The starting design was a 123-residue nanobody (VHH) set against a MarR family transcriptional regulator from Mycobacteriales. Nothing was measured in a laboratory: every structure and outcome was a computed prediction.

Target sequence: MTVSIARVYDAPGDGRVLVDRLWPRGIRKDDPRIGRWIKEAAPSKELRTWYHANMDQYDAFHTRYLAELETPGPAADALNELVELARAGDLELATAMKDPAHSEVPTLVEAIEAKLANA

Starting nanobody: EVKLVESGGGLVQPGGSLRLSCAASGGVSVKYVFGWYRQTPGKQRDLVADITSDGNANYGDSVKGRFTISRDNTKNTVYLQMNSLKPEDTAVYYCARGYEVNGRPARELYRYWGQGTQVTVSS

The two are predicted to dock like this:
């Protein structure tokens, strides 16, 4: 099993899941490049809004997003589902973001990786 | 958690060779890139070389042709063979692990760093 990162506009690998909160521009809802859409894994609206105003503070964003993923609720449930998908096969986390280094995806990968390491 | 431990640094004369090693532990289910960076006092870390999970290597211009990066995925280890060393190669060398996006290095995604190993090239 492998966890990988992709831009949603590129050809899909195995086990693609879109993890952005918003649907990508220019992609139809039935587009085969999207496997599943698990938007609940994305950061809360409040955290995303704060981060947009504080883009130079990725470390603070990283810490806060991890805390959201660990708090019981829809984000934690979505993380657990992504972990189960990764255990069952390959998982490709897709985003529409042009700059994945400043997106939520690296933090989400870290959270998945940590749960897989503890199994 | 991912941990990176560098080894192989030291003092060497100009024209000499060194081989750096970096052993990674933990975090084994993700496709990622390994990189070597170096830093002199007062300057930002500079990319020396990186290598993808599929073995595609990239080099900084100042080391191209003299340094070779390689990896052993069964040992979770990355190596930097440094030949024809020059005094300007003197620096602390850091091992780093980052993520790939569509199989290519996303160099802003280097999230795990070793403690560094000193390389000194001097007479």
């Amino acid at each position: 099993m492998t966890v990988s990162i992709a831009r949603v506009y590129d050809a899909p690998g195995d086990g693609r899941v879109l993890v952005d909160r918003l649907w990508p521009r220019g992609i139809r809802k039935d587009d085969p490049r999207i496997g599943r859409w698990i938007k609940e894994a994305a950061p809360s609206k409040e955290l995303r809004t704060w981060y947009h105003a504080n883009m130079d503070q990725y470390d603070a964003f990283h810490t806060r997003y991890l805390a959201e993923l660990e708090t019981p609720g829809p984000a934690a449930d979505a993380l657990n589902e992504l972990v189960e998908l990764a255990r069952a096969g390959d998982l490709e986390l897709a985003t529409a973001m042009k700059d994945p280094a400043h997106s939520e995806v690296p933090t989400l990968v870290e959270a998945i990786e940590a749960k897989l390491a503890n199994a | 958690e991912v941990k990176l431990v560098e080894s192989g640094g030291g003092l060497v004369q100009p024209g000499g060779s060194l081989r750096l090693s970096c052993a990674a532990s933990g975090g084994v289910s993700v496709k990622y890139v390994f990189g070597w960076y170096r830093q002199t006092p007062g300057k930002q870390r500079d990319l020396v070389a990186d290598i993808t999970s599929d073995g595609n290597a990239n080099y900084g211009d100042s080391v191209k042709g003299r340094f070779t990066i390689s990896r052993d995925n069964t040992k979770n280890t990355v190596y930097l063979q440094m030949n024809s060393l020059k005094p300007e190669d003197t620096a602390v060398y850091y091992c780093a692990r980052g993520y790939e996006v569509n199989g290519r290095p996303a160099r802003e995604l280097y999230r795990y760093w070793g403690q560094g190993t000193q390389v000194t090239v001097s007479s």

Numbering is sequential along each chain, not by an antibody scheme, and residues belong to the binder unless assigned to the target.

The nanobody lay along the target's N-terminal strand, making backbone hydrogen bonds from S29 and K31 in CDR1 to target V3, and from N102 in CDR3 to target I5. V30, Y99, V101 and L109 covered largely nonpolar surface, while R97 and R111 formed salt bridges with target E113 and E110, respectively. This design served as the first lead.

## Mutant Y99K

Y99 rested against target I5 and V109. The swap to lysine seemed to hurt predicted binding severely. The mutant could not be placed reliably on the target, plausibly because a flexible, charged side chain was a poor substitute for a ring on this hydrophobic patch.

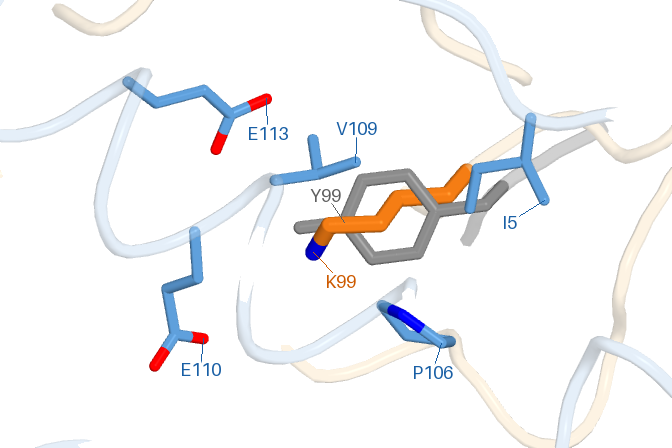
Y99K beside target I5, P106, V109, E110 and E113, with the old side chain gray, the new one orange and target residues blue. Throughout, dashed lines are the polar contacts of just the one model drawn; the discussion ignores those that don't recur across predictions.

## Mutant R97K/R111Y

R97 paired with target E113, while R111 engaged target Y58 and E110. The double mutant was classified as reducing predicted affinity. No dependable binding arrangement emerged. Disrupted salt bridges may have been responsible, but neither swap was tested alone.

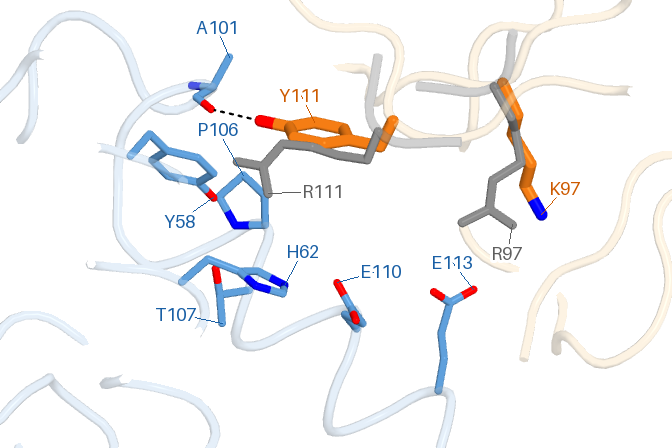
R97K and R111Y with nearby target residues, including Y58, E110 and E113.

## Mutant G27K/K31N

G27 grazed target E113, and K31 lay against target T2 and S4. The pair was flagged for a large loss of predicted affinity. Its position on the target was uncertain, so the cause could have been lost glycine flexibility, lost lysine packing or both.

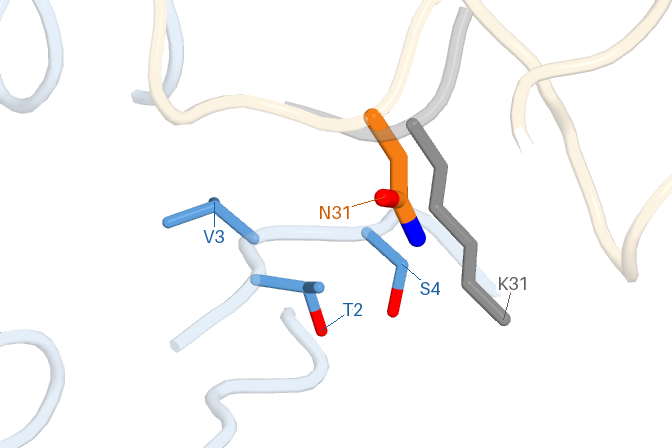
K31N beside target T2, V3 and S4.

## Mutant A106D

A106, in CDR3, had no consistent contact with the target. With aspartate there, predicted affinity went up, and the mutant replaced the starting design as the current lead. D106 only brushed target A101, too little to explain the gain.

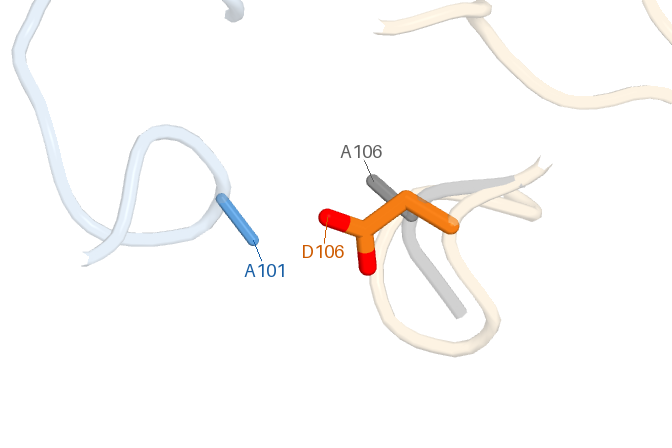
A106D near target A101.

## Mutant S29N/N102S

S29 bonded to the backbone of target V3. N102 bonded to the backbones of target I5 and R7 and touched target A6 and D10. Here the swaps raised predicted binding, and both were carried forward. Those contacts persisted, and S102 restored a hydrogen bond to target D10 that N102 had made in the starting design. A small hydroxyl may fit this polar site well, although the credit could not be divided between the swaps.

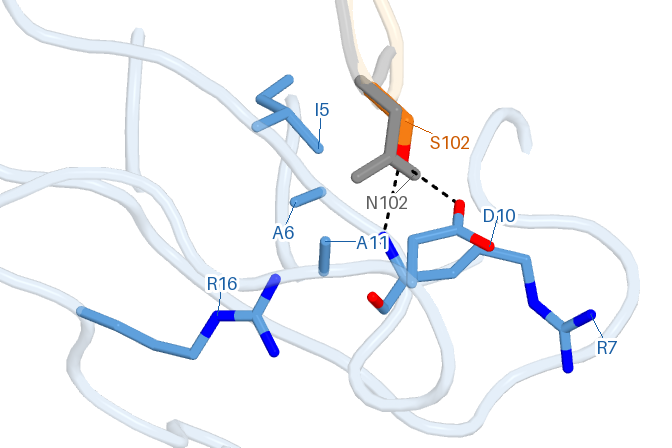
N102S among target residues including I5, A6, R7 and D10.

## Mutant N29L/V101Y

N29 held the backbone bond to target V3, and V101 sat against target I5, A6 and P100. Together the swaps seemed to hurt modelled binding, and they were dropped. Yet L29 reached target M1, and Y101 added contact with target R7 and a hydrogen bond to the backbone of target M97. These extra contacts did not explain the loss.

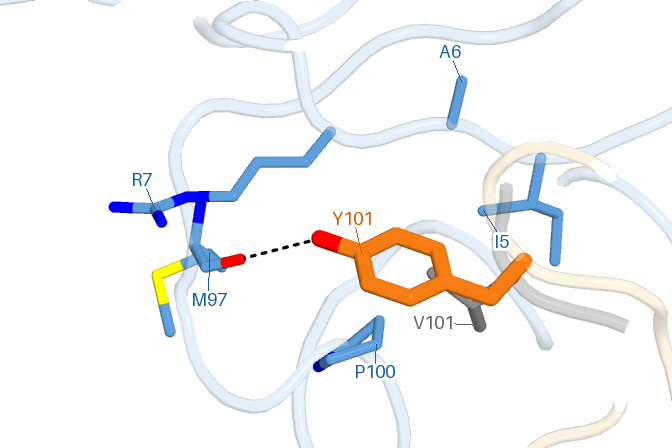
V101Y with target I5, A6, R7, M97 and P100.

## Mutant L109F

L109 leaned on target A101 and P106. The phenylalanine mutant was classified as neutral for predicted affinity and was not kept. The ring met target Y58, A101 and H102, while the Y99 hydrogen bond shifted from target E113 to target E110. Gains and losses may have cancelled.

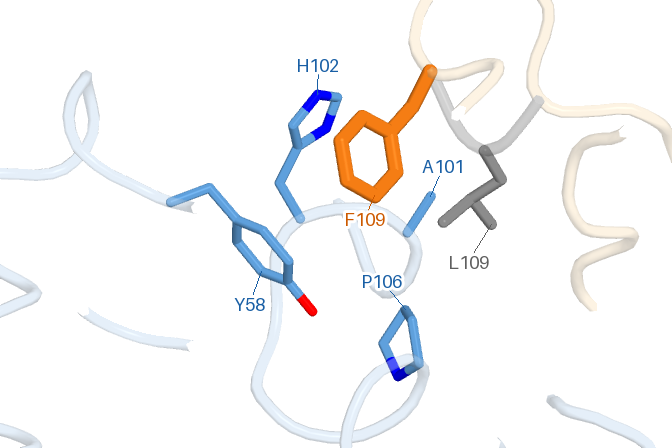
L109F beside target Y58, A101, H102 and P106.

## Mutant V101L

V101 contacted target I5, A6 and P100. Leucine was flagged as making little difference to predicted affinity, so valine stayed. L101 also reached target R7, but L109 lost touch with target P106, perhaps offsetting any benefit.

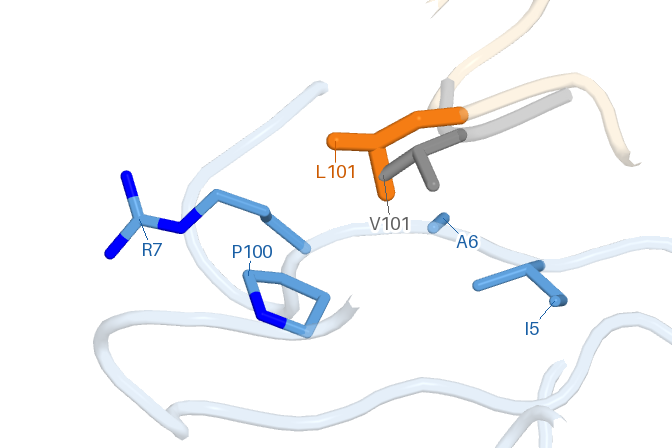
V101L with target I5, A6, R7 and P100.

## Mutant R111F

In the current lead, R111 formed a salt bridge with target E110 and a hydrogen bond to the backbone of target A101. Predicted affinity went down with phenylalanine, and arginine was retained. F111 lay against target A101 and P106, while Y99 lost its bond to target E113 and L109 its contact with target P106. Nonpolar packing apparently could not replace the polar interactions.

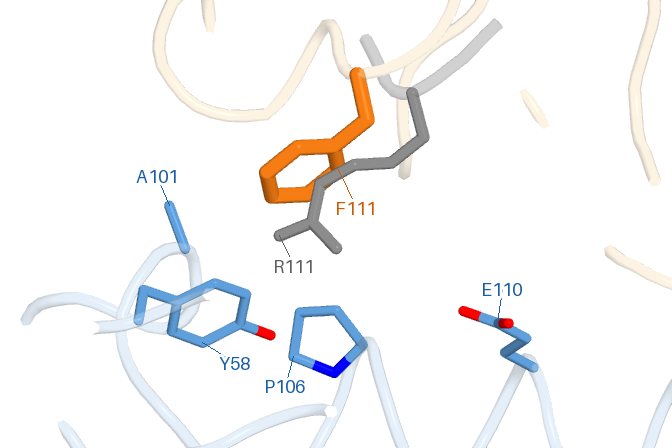
R111F near target Y58, A101, P106 and E110.

## Mutant Y32H

Y32, in CDR1, was hydrogen-bonded to target E113. Here histidine raised predicted binding, and the swap joined the current lead. H32 made no persistent contact with the target, so the contacts left the improvement unexplained.

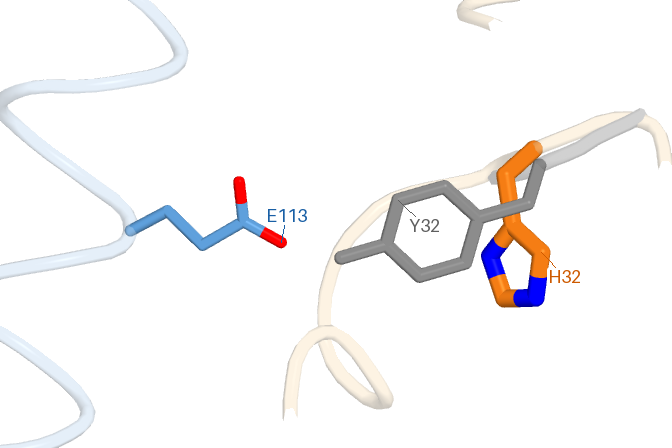
Y32H shown with target E113.

## Mutant D106S

D106 made only glancing contact with target A101. Serine seemed not to matter for predicted binding, and aspartate stayed. S106 was equally peripheral, suggesting that the earlier gain at this position did not require a negative charge.

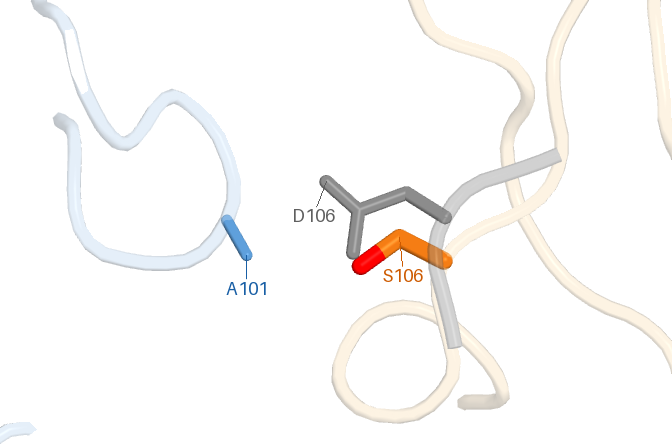
D106S near target A101.

## Mutant N29F

N29 now touched target M1 as well as bonding to target V3. The mutant was classified as affinity-neutral in the prediction and was not adopted. F29 kept both contacts and extended to target L116 and A117. The backbone bond, shared by every residue tried here, may have mattered more than added packing.

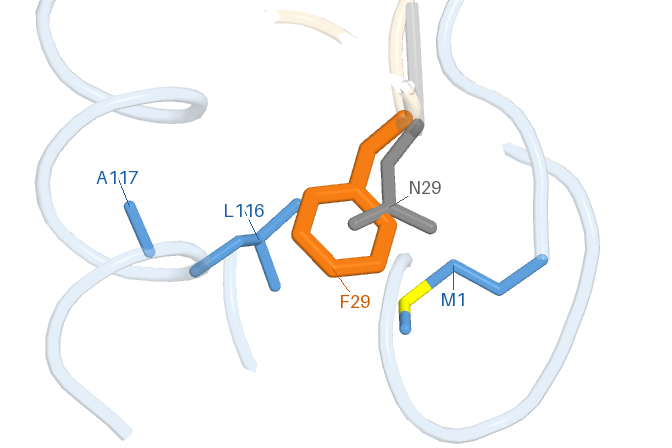
N29F beside target M1, L116 and A117.

## Mutant S102D/R111M

S102 was hydrogen-bonded to target I5, R7 and D10, and R111 to target Y58 and A101. Computed affinity went sharply down, and the current lead stood. D102 kept its bonds to the target backbone but placed a negative charge beside target D10, while M111 merely skimmed target E110. Charge repulsion and lost arginine contacts could each have contributed.

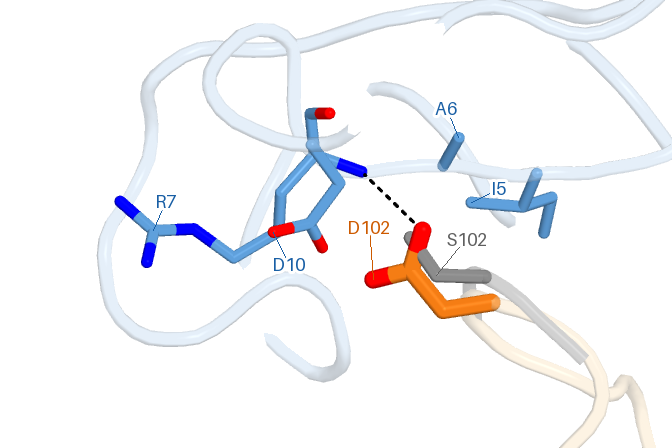
S102D with target I5, A6, R7 and D10.

## Mutant E100Y

E100 had only marginal contact with target I5. Here tyrosine lowered predicted binding greatly and was discarded. Y100 was just as marginal, so direct contacts gave no explanation, though the glutamate might have supported the shape of CDR3.

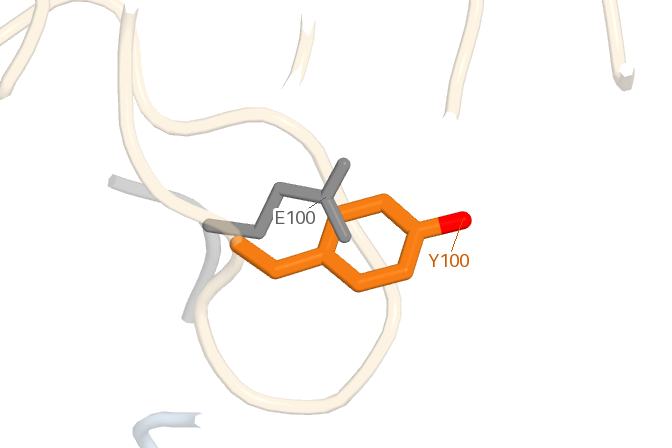
E100Y, with no target residue close enough to be drawn.

## Mutant S102M

S102 bonded to target D10 and to the backbones of target I5 and R7. Methionine seemed to hurt predicted binding, so serine remained. M102 kept the backbone bond to target I5 and pressed against target A6, R7 and D10, but lost the other hydrogen bonds. The site probably favored a polar side chain.

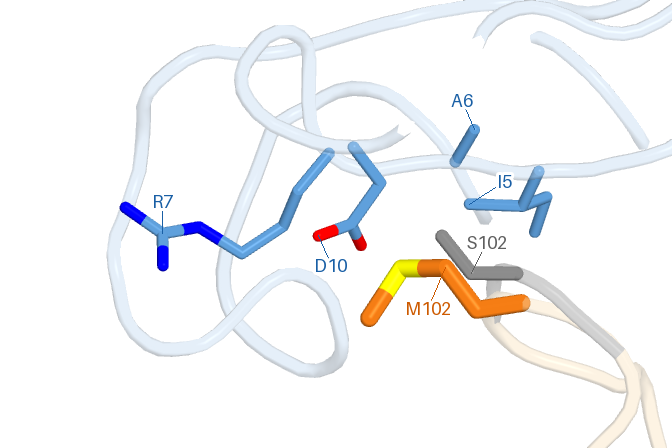
S102M beside target I5, A6, R7 and D10.

## The final design and the target's preferences

The best design was S29N/Y32H/N102S/A106D. It was predicted to bind far better than the starting nanobody, with moderate confidence in the modelled interface.

Final nanobody: EVKLVESGGGLVQPGGSLRLSCAASGGVNVKHVFGWYRQTPGKQRDLVADITSDGNANYGDSVKGRFTISRDNTKNTVYLQMNSLKPEDTAVYYCARGYEVSGRPDRELYRYWGQGTQVTVSS

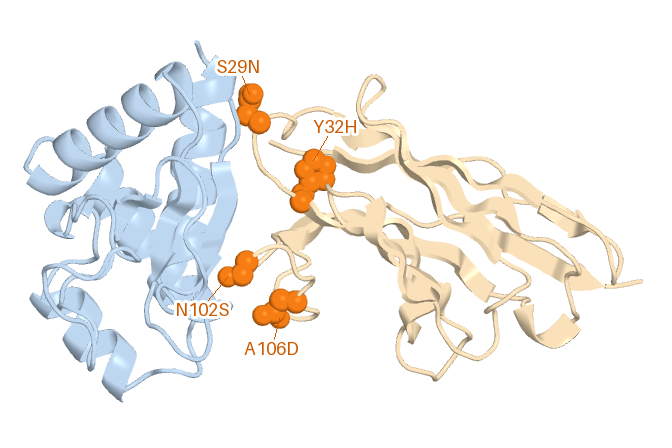
The final complex, with the target pale blue, the binder pale orange and side chains that differ from the start as orange spheres.

The predictions favored a binder that paired its backbone with target V3 and I5 through positions 29, 31 and 102, and covered target I5, P100, P106 and V109 with the aromatic Y99 and aliphatic V30, V101 and L109. They also favored a small, uncharged hydrogen-bonding residue at 102, beside target D10, and arginines at 97, facing target E113, and at 111, near target Y58, A101 and E110. Histidine at 32, glutamate at 100 and aspartate or serine at 106 were preferred despite little direct contact.

Choices to avoid, on these predictions, were lysine at 99, tyrosine at 100, methionine at 102 and replacement of R111. An acid at 102 and the G27K/K31N pair were also suspect, on evidence from double mutants only. Larger hydrophobic side chains at 29, 101 and 109 reached new target residues without improving predicted binding.